User: The target is an RNA polymerase sigma-70 factor from unclassified Fulvivirgaceae, possibly just one domain of it. I have a minibinder to start from.

Target: MDNATDERLIIKLKRGKVTAFDSLFRKYSRKLYSFVFSYTGSHEDAEDITQEVFFRVWQNRHNINPELSFNAYIIVIARNLIFNLFRKRLQNNKYATYKRSAANTLNHTEDYIIFSELQQHSNMSVEKLPARCKQIFMLSRENGLSIKEIATQLNISPSTVENQINKALKLIRKDLGAKKMLAVMMIIASL

Starting binder: MIKELLKFFKFPIPRKLFKKFRKKAKKRGLSEKDFAKVLAIWMADPDADEDYYDLALEEIIRSKQ

Structure prediction before any mutation:
């Protein structure tokens, strides 16, 4: 029901119907606010980014695909805005850090340390995988075996191998968490 | 460093899926830096599927305009 209702609202939104925009705002703004606050820890940031997301929804309304999840759409925009916010704050902190780094030489090293920690967390995430899932994942990633080769070696179906690899991916993403991906985005922004 | 980050993303993402994602980004003219941004957005949500990747791809493209 909600997805079908969202599809109808998006179609009306694409036609410029302000009442559809208001309905989507009322339905999603509080959840979006909470999502942003969970990253920023700031009510001002949560309010500003929530408003910016819905401004972009209106601005880009003609290009929204009504068949895709509206929730996913606004979350993607919000993640990008959060990344941009932290990128700008990193740039401002580089000025403040530059003043401190006249007594401290670690600014270049911080990016390398974050990348190194990310690799270590990824390896630890693999160690946490269920045994069969880990076995299949390691054959794929460390030994370079194809789905068919793993299936043959373990005497299981290719679809079972694929399912286990997809399970491993989901578990690793969950274990790494959104905060580590935010750190990755800040590294990307600094390049 | 972008190459190192792309190697990081290649590790957890199935090879077939990574190639598919890279092909989509390349077809749209994204740099390796912008492709890495799309991957980071996609990786940040453990429930994200290929539709979510497409949404992230469009958001990064739109942000460049």
């Amino acid at each position: 029901m909600d997805n079908a209702t969202d599809e109808r609202l998006i179609i009306k939104l694409k036609r410029g119907k302000v009442t559809a925009f208001d309905s989507l705002f009322r339905k999603y703004s509080r959840k979006l606010y909470s999502f942003v606050f969970s990253y920023t820890g700031s009510h001002e940031d949560a309010e500003d980014i929530t408003q910016e997301v819905f401004f972009r929804v209106w601005q880009n309304r003609h290009n929204i695909n009504p068949e895709l999840s509206f929730n996913a759409y606004i979350i993607v925009i919000a993640r990008n805005l959060i990344f941009n916010l932290f990128r700008k704050r990193l740039q401002n902190n580089k000025y403040a850090t530059y003043k401190r780094s006249a007594a401290n030489t670690l600014n270049h090293t911080e990016d390398y340390i974050i990348f190194s920690e990310l690799q270590q967390h990824s390896n630890m995430s693999v160690e946490k995988l269920p045994a069969r899932c880990k076995q299949i994942f390691m054959l794929s990633r460390e030994n370079g075996l194809s789905i068919k080769e793993i299936a043959t070696q373990l005497n299981i179906s290719p679809s079972t191998v694929e399912n286990q690899i997809n399970k491993a991916l989901k578990l690793i993403r969950k274990d790494l968490g959104a905060k580590k991906m935010l750190a990755v985005m800040m590294i990307i922004a600094s390049l | 460093m972008i190459k190192e980050l792309l190697k990081f993303f290649k590790f957890p993402i199935p090879r077939k899926l990574f190639k598919k994602f890279r092909k989509k980004a390349k077809k749209r003219g994204l740099s390796e830096k912008d492709f890495a941004k799309v991957l980071a957005i996609w990786m940040a949500d453990p429930d994200a599927d290929e539709d979510y990747y497409d949404l992230a791809l469009e958001e990064i493209i739109r942000s460049k305009q």

What is the site like?

Model: It is mostly helical, with hydrophobic stretches around target V76, F115 and M181 to I188, and charged residues including target R79, R141 and R173. All structures and effects here are computed, from comparisons of predicted interfaces, rather than measured.

User: With I41T+A44Y+Y52L in the binder, is predicted binding tightened or loosened?

Model: Loosened, by the look of it. In binder helix 3, T41 leaves target M185 for V76 and R79, while Y44 gains target F35, Y39 and A178 but loses M181. In helix 4, L52 lacks tyrosine's hydroxyl and drops the hydrogen bond to target R79. Any of these could be responsible.

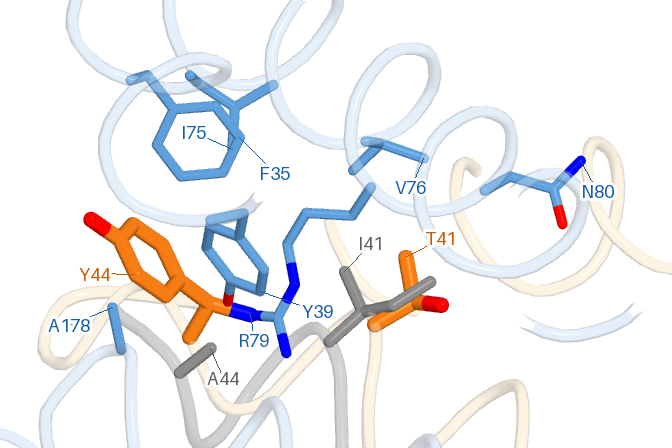
Binder A44Y and I41T near target Y39, V76 and R79, with old side chains gray, new ones orange and target residues blue. The close-ups each come from a single predicted structure, whose polar contacts are dashed; the text goes by what most predictions agree on, which may be fewer bonds.

User: Does A44K undermine what the starting design, still the running best, does well?

Model: Yes, it is predicted to undermine it badly, and the candidate cannot be placed reliably. Binder A44 sits against target R79 and M181, so lysine probably brings both crowding and charge repulsion.

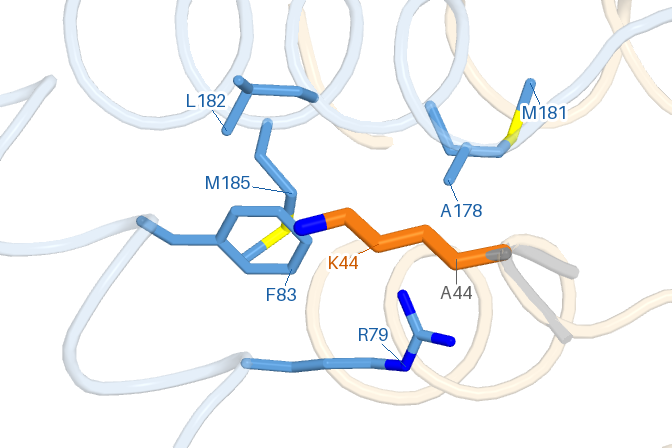
A44K overlaid on the earlier pose, near target R79 and M181.

User: Is the effect of K37H+D45N+A56Q on affinity positive, negative, or null?

Model: Strongly negative in the prediction, with no dependable binding arrangement. Originally, binder K37 lies against target M185 and I188, the loop residue D45 makes a backbone hydrogen bond to target R173, and binder A56 grazes target V76. The substitutions cannot be judged separately.

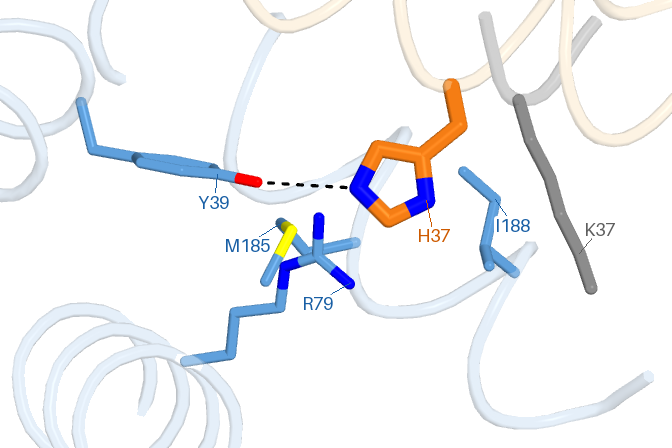
K37H near target M185 and I188.

User: Does A44Y alone tighten or loosen binding?

Model: The model suggests it loosens it. The ring keeps target R79 and M181 and adds G177 and A178, but binder L5, F8 and W42 lose target F115, M181 and L169, respectively. Making room for it may disturb packing elsewhere.

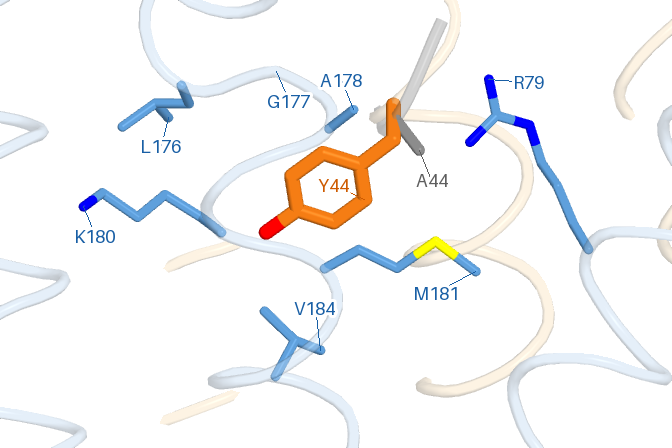
A44Y among target R79, G177, A178 and M181.

User: Does L5I+P12E+A40K undermine the running best?

Model: Yes, severely, according to the prediction, which finds no convincing pose. Binder L5 normally touches target F115 and I188, P12 touches target I172, and A40 touches target M185. Adding charges at these nonpolar contacts could be costly, as could reshaping the leucine.

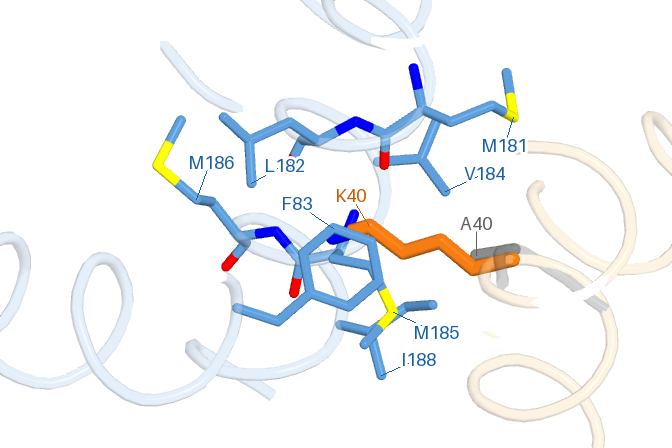
A40K overlaid on the earlier pose, near target M181, M185 and I188.

User: Is the effect of I41Q positive, negative, or null?

Model: Positive for predicted affinity, so this becomes the running best. Binder I41 packs only on target M185. Glutamine keeps that, reaches target R79 and hydrogen-bonds to the backbone of target V76. Its length and amide tip seem suited to bridging nonpolar and polar surfaces.

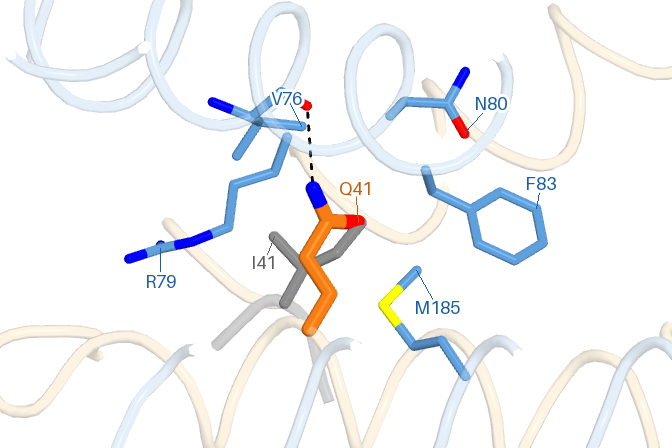
I41Q among target V76, R79 and M185.

User: With I2V+R15Q+A44G added, is binding tightened or loosened?

Model: Greatly loosened, by the look of the prediction, and the pose is uncertain. In the running best, binder I2 contacts target I188 and L191, R15 only brushes target G144, and A44 meets target R79, A178 and M181. Valine and glycine remove packing surface, and glycine can weaken a helix, but no single cause is established.

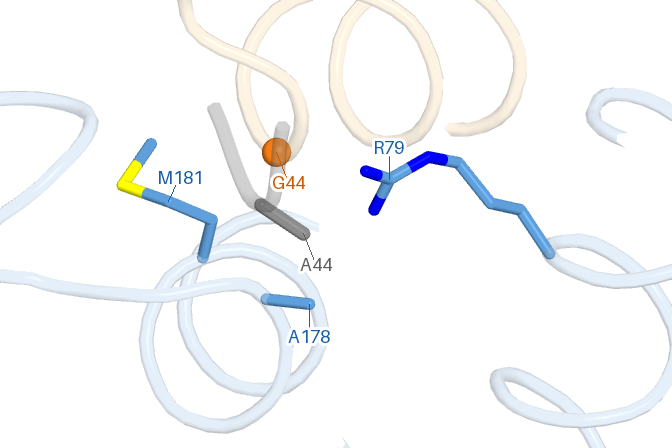
A44G near target R79, A178 and M181.

User: Does F11R undermine the running best?

Model: Yes, heavily, as modelled; no trustworthy complex emerges. Binder F11, in helix 1, packs against target V126 and F137 and makes a backbone hydrogen bond to target R141. In this design, arginine apparently cannot make up for the ring's hydrophobic contacts.

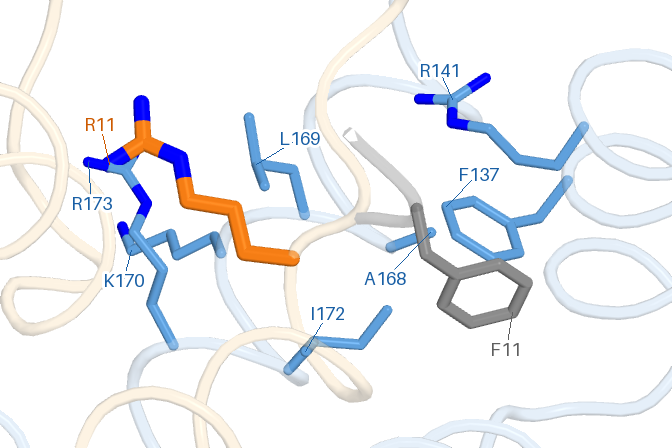
F11R overlaid on the earlier pose, near target F137, R141 and I172.

User: Is L5I alone positive, negative, or null for affinity?

Model: Sharply negative, the model says, with no reliable placement. Binder L5 fits against target F115, V184 and I188. Isoleucine is just as hydrophobic but branches closer to the backbone, which may spoil that fit or strain helix 1. This could also account for the loss with L5I+P12E+A40K.

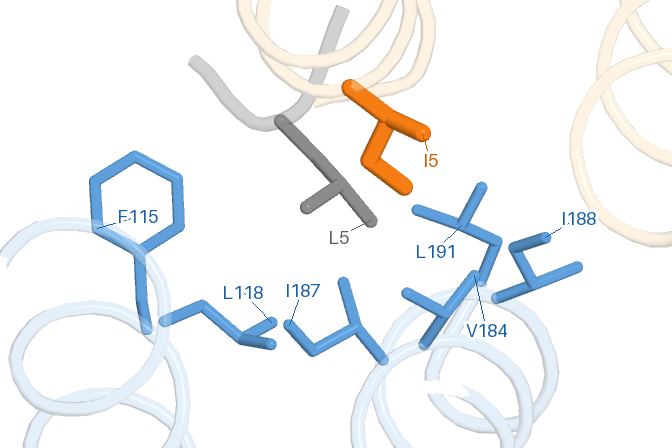
L5I among target F115, V184 and I188.

User: With K37M, is binding tightened or loosened?

Model: Tightened, in the prediction, and the running best now carries I41Q+K37M. Binder K37 touches target F83 and I188, whereas methionine lies along target M185, I188 and A189. An uncharged chain plausibly suits this greasy surface better. The gain comes even though binder Q41 loses its hydrogen bond to target V76.

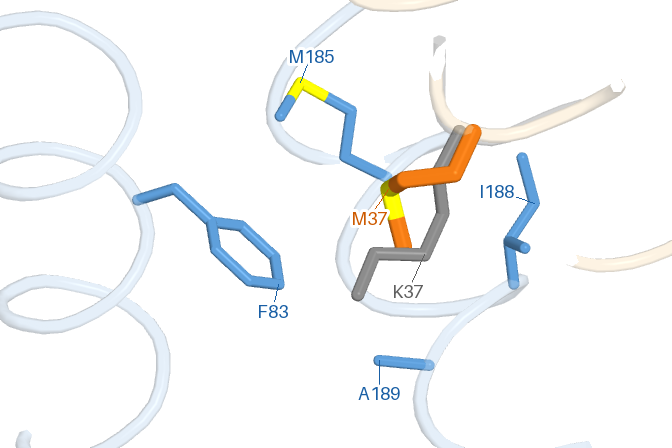
K37M near target F83, M185, I188 and A189.

User: Does F11R undermine this new running best?

Model: Yes, the predicted loss is again large, and the pose unresolved. Here binder F11 packs on target V126, F137 and R141. Methionine at binder position 37 does not appear to compensate for removing the ring.

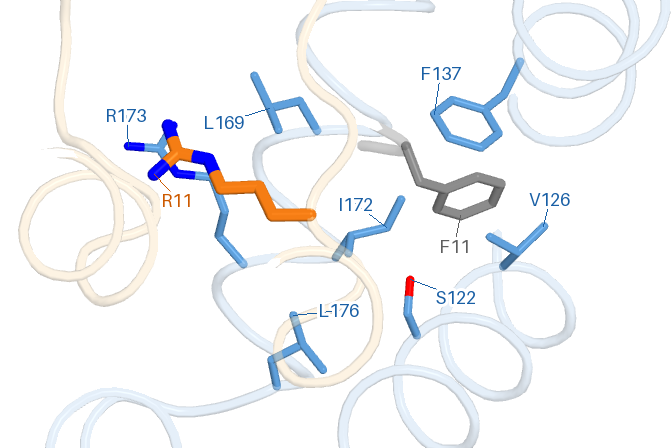
F11R overlaid on the earlier pose, near target V126 and F137.

User: Is the effect of P14A+A36E+D45W positive, negative, or null?

Model: Very negative for computed affinity, with no credible complex. Binder P14 rests on target I165, A36 skims target I188, and D45 now forms a salt bridge with target R79. Tryptophan cannot keep that pairing, and glutamate puts charge beside a hydrophobic residue; either might contribute.

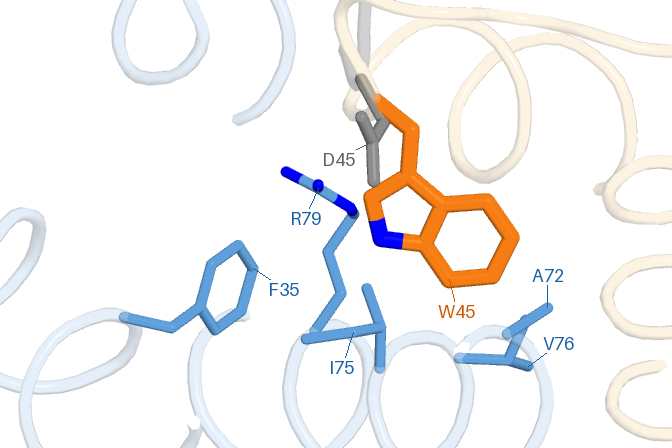
D45W overlaid on the earlier pose, near target V76 and R79.

User: Does K33I+P46S+L55F tighten or loosen binding?

Model: It is expected to loosen it. Binder I33 keeps target L191 but gives up lysine's packing on target I188 and A189 and its hydrogen bonds to the target backbone. Binder S46 loses a backbone hydrogen bond to target R173, and F55 trades target A72 for V76. Binder M37 also slips off target I188 and A189, so the blame is unclear.

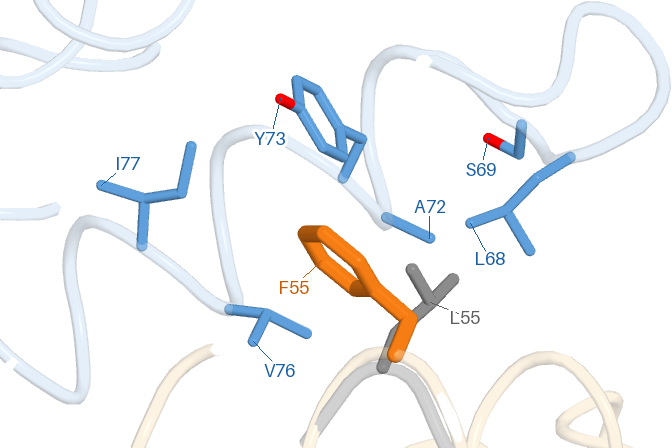
L55F among target L68, A72, Y73 and V76.

User: Does F8T+W42K+Y52E undermine the running best?

Model: Yes, drastically in the model, which settles on no firm pose. Binder F8 packs on target L118 and S122, W42 on target L169 and R173, and Y52 on target A72, I75 and V76. Replacing all these rings with polar or charged groups probably sacrifices too much packing.

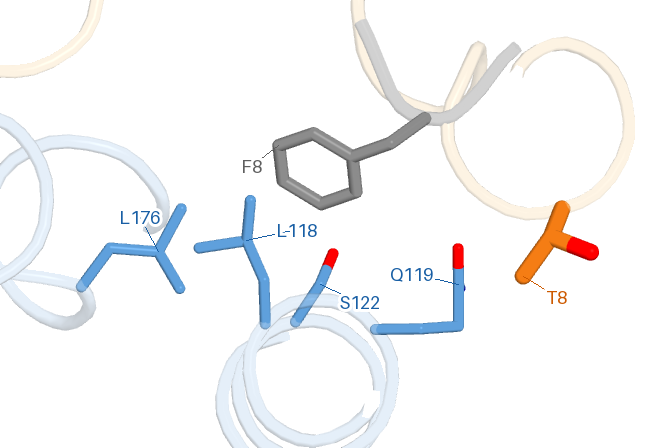
F8T overlaid on the earlier pose, near target L118, S122 and L176.

User: Is the effect of P12N on affinity positive, negative, or null?

Model: About null, as predicted, so it is not kept. Binder P12 packs on target I172, while asparagine hydrogen-bonds to target Q119, S122 and R141. Neighboring binder F11 loses target V126 and F137, which may cancel the polar gains.

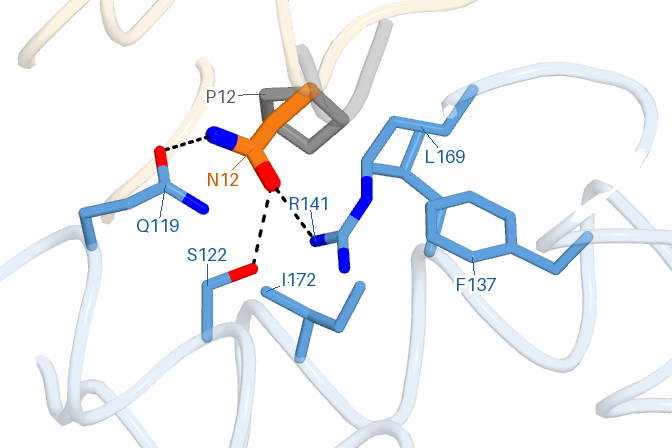
P12N among target Q119, S122, R141 and I172.

User: With I13R+P46E+D47G, is binding tightened or loosened?

Model: Much looser, going by the prediction, with no clear pose. Among these binder loop residues, I13 lightly touches target R141 and L169, P46 packs on target R173 and K174, and D47 pairs with target K170. Losing that salt bridge or the loop's rigidity might matter, as might placing arginine near target R141.

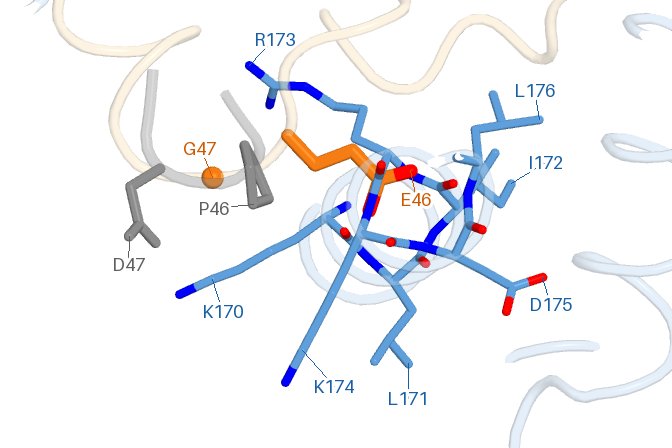
P46E and D47G overlaid on the earlier pose, near target K170, R173 and K174.

User: Does F11R+P12N+M37F undermine the running best?

Model: No, it is predicted to build on it, and becomes the running best. Binder R11 leaves target V126 and F137, keeps target R141 and forms a salt bridge with target E142. Binder N12 makes only glancing contacts, and F37 packs on target F83 and M185. Since F11R alone fares so poorly, its companions seem to change what that position tolerates. Perhaps removing proline lets arginine reach its partner, but M37F is never tested alone.

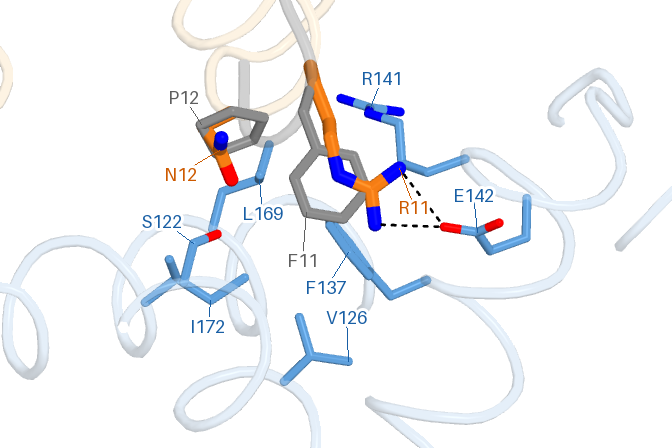
F11R and P12N near target F137, R141 and E142.

User: Is the effect of S63E positive, negative, or null?

Model: Essentially null in the model, so serine stays. Binder S63, in helix 4, has no consistent target contact, and glutamate merely grazes target N80. The position seems too peripheral to matter much.

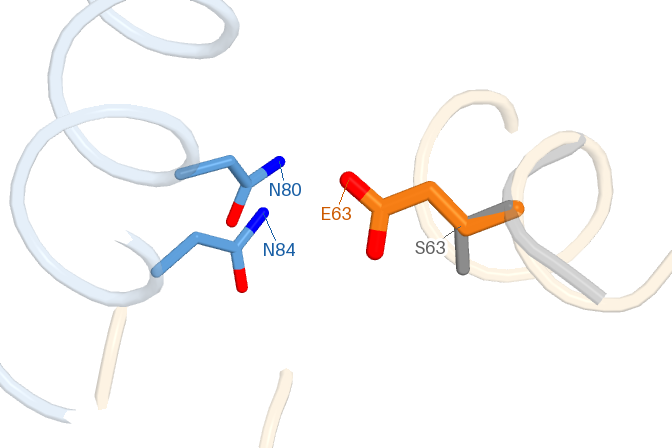
S63E near target N80 and N84.

User: Which design is best overall?

Model: The one carrying F11R+P12N+K37F+I41Q relative to the start. Its predicted binding is far better, and its modelled interface is confident.

Final binder: MIKELLKFFKRNIPRKLFKKFRKKAKKRGLSEKDFAFVLAQWMADPDADEDYYDLALEEIIRSKQ

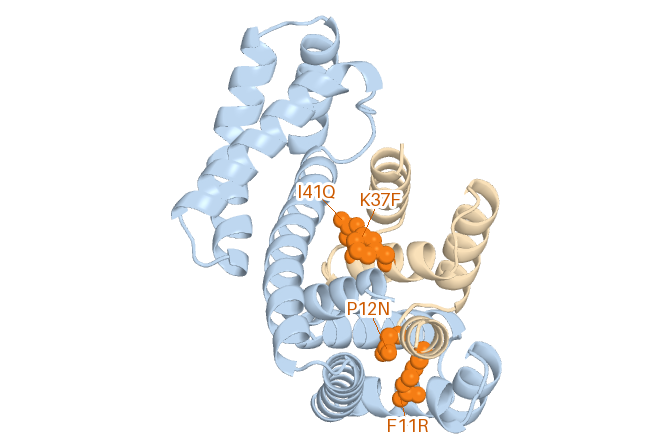
The final complex, with the target pale blue, the binder pale orange and side chains that differ from the start as orange spheres.

User: What does this target want from a binder?

Model: The predictions favor hydrophobic packing edged with well-placed polar groups. In binder helix 1, they favor leucine at 5 against target F115 and I188, and retain phenylalanine at 8 against target L118. Arginine at binder 11 pairs with target E142, but is favored only together with N12 and F37.

In binder helix 3, they favor methionine or, in that combination, phenylalanine at 37 on target M185, glutamine at 41 between target R79 and M185, and a small alanine at 44.

The best design also keeps binder K33 bonded to the target backbone, W42 and P46 on target R173, D47 paired with target K170, Y52 and L55 around target A72, and E59 paired with target R56. Those are changed only in groups or not at all, so their individual worth is less certain.

The predictions argue against lysine or tyrosine at binder 44, isoleucine at 5, F11R on its own, and stripping several aromatic contacts at once.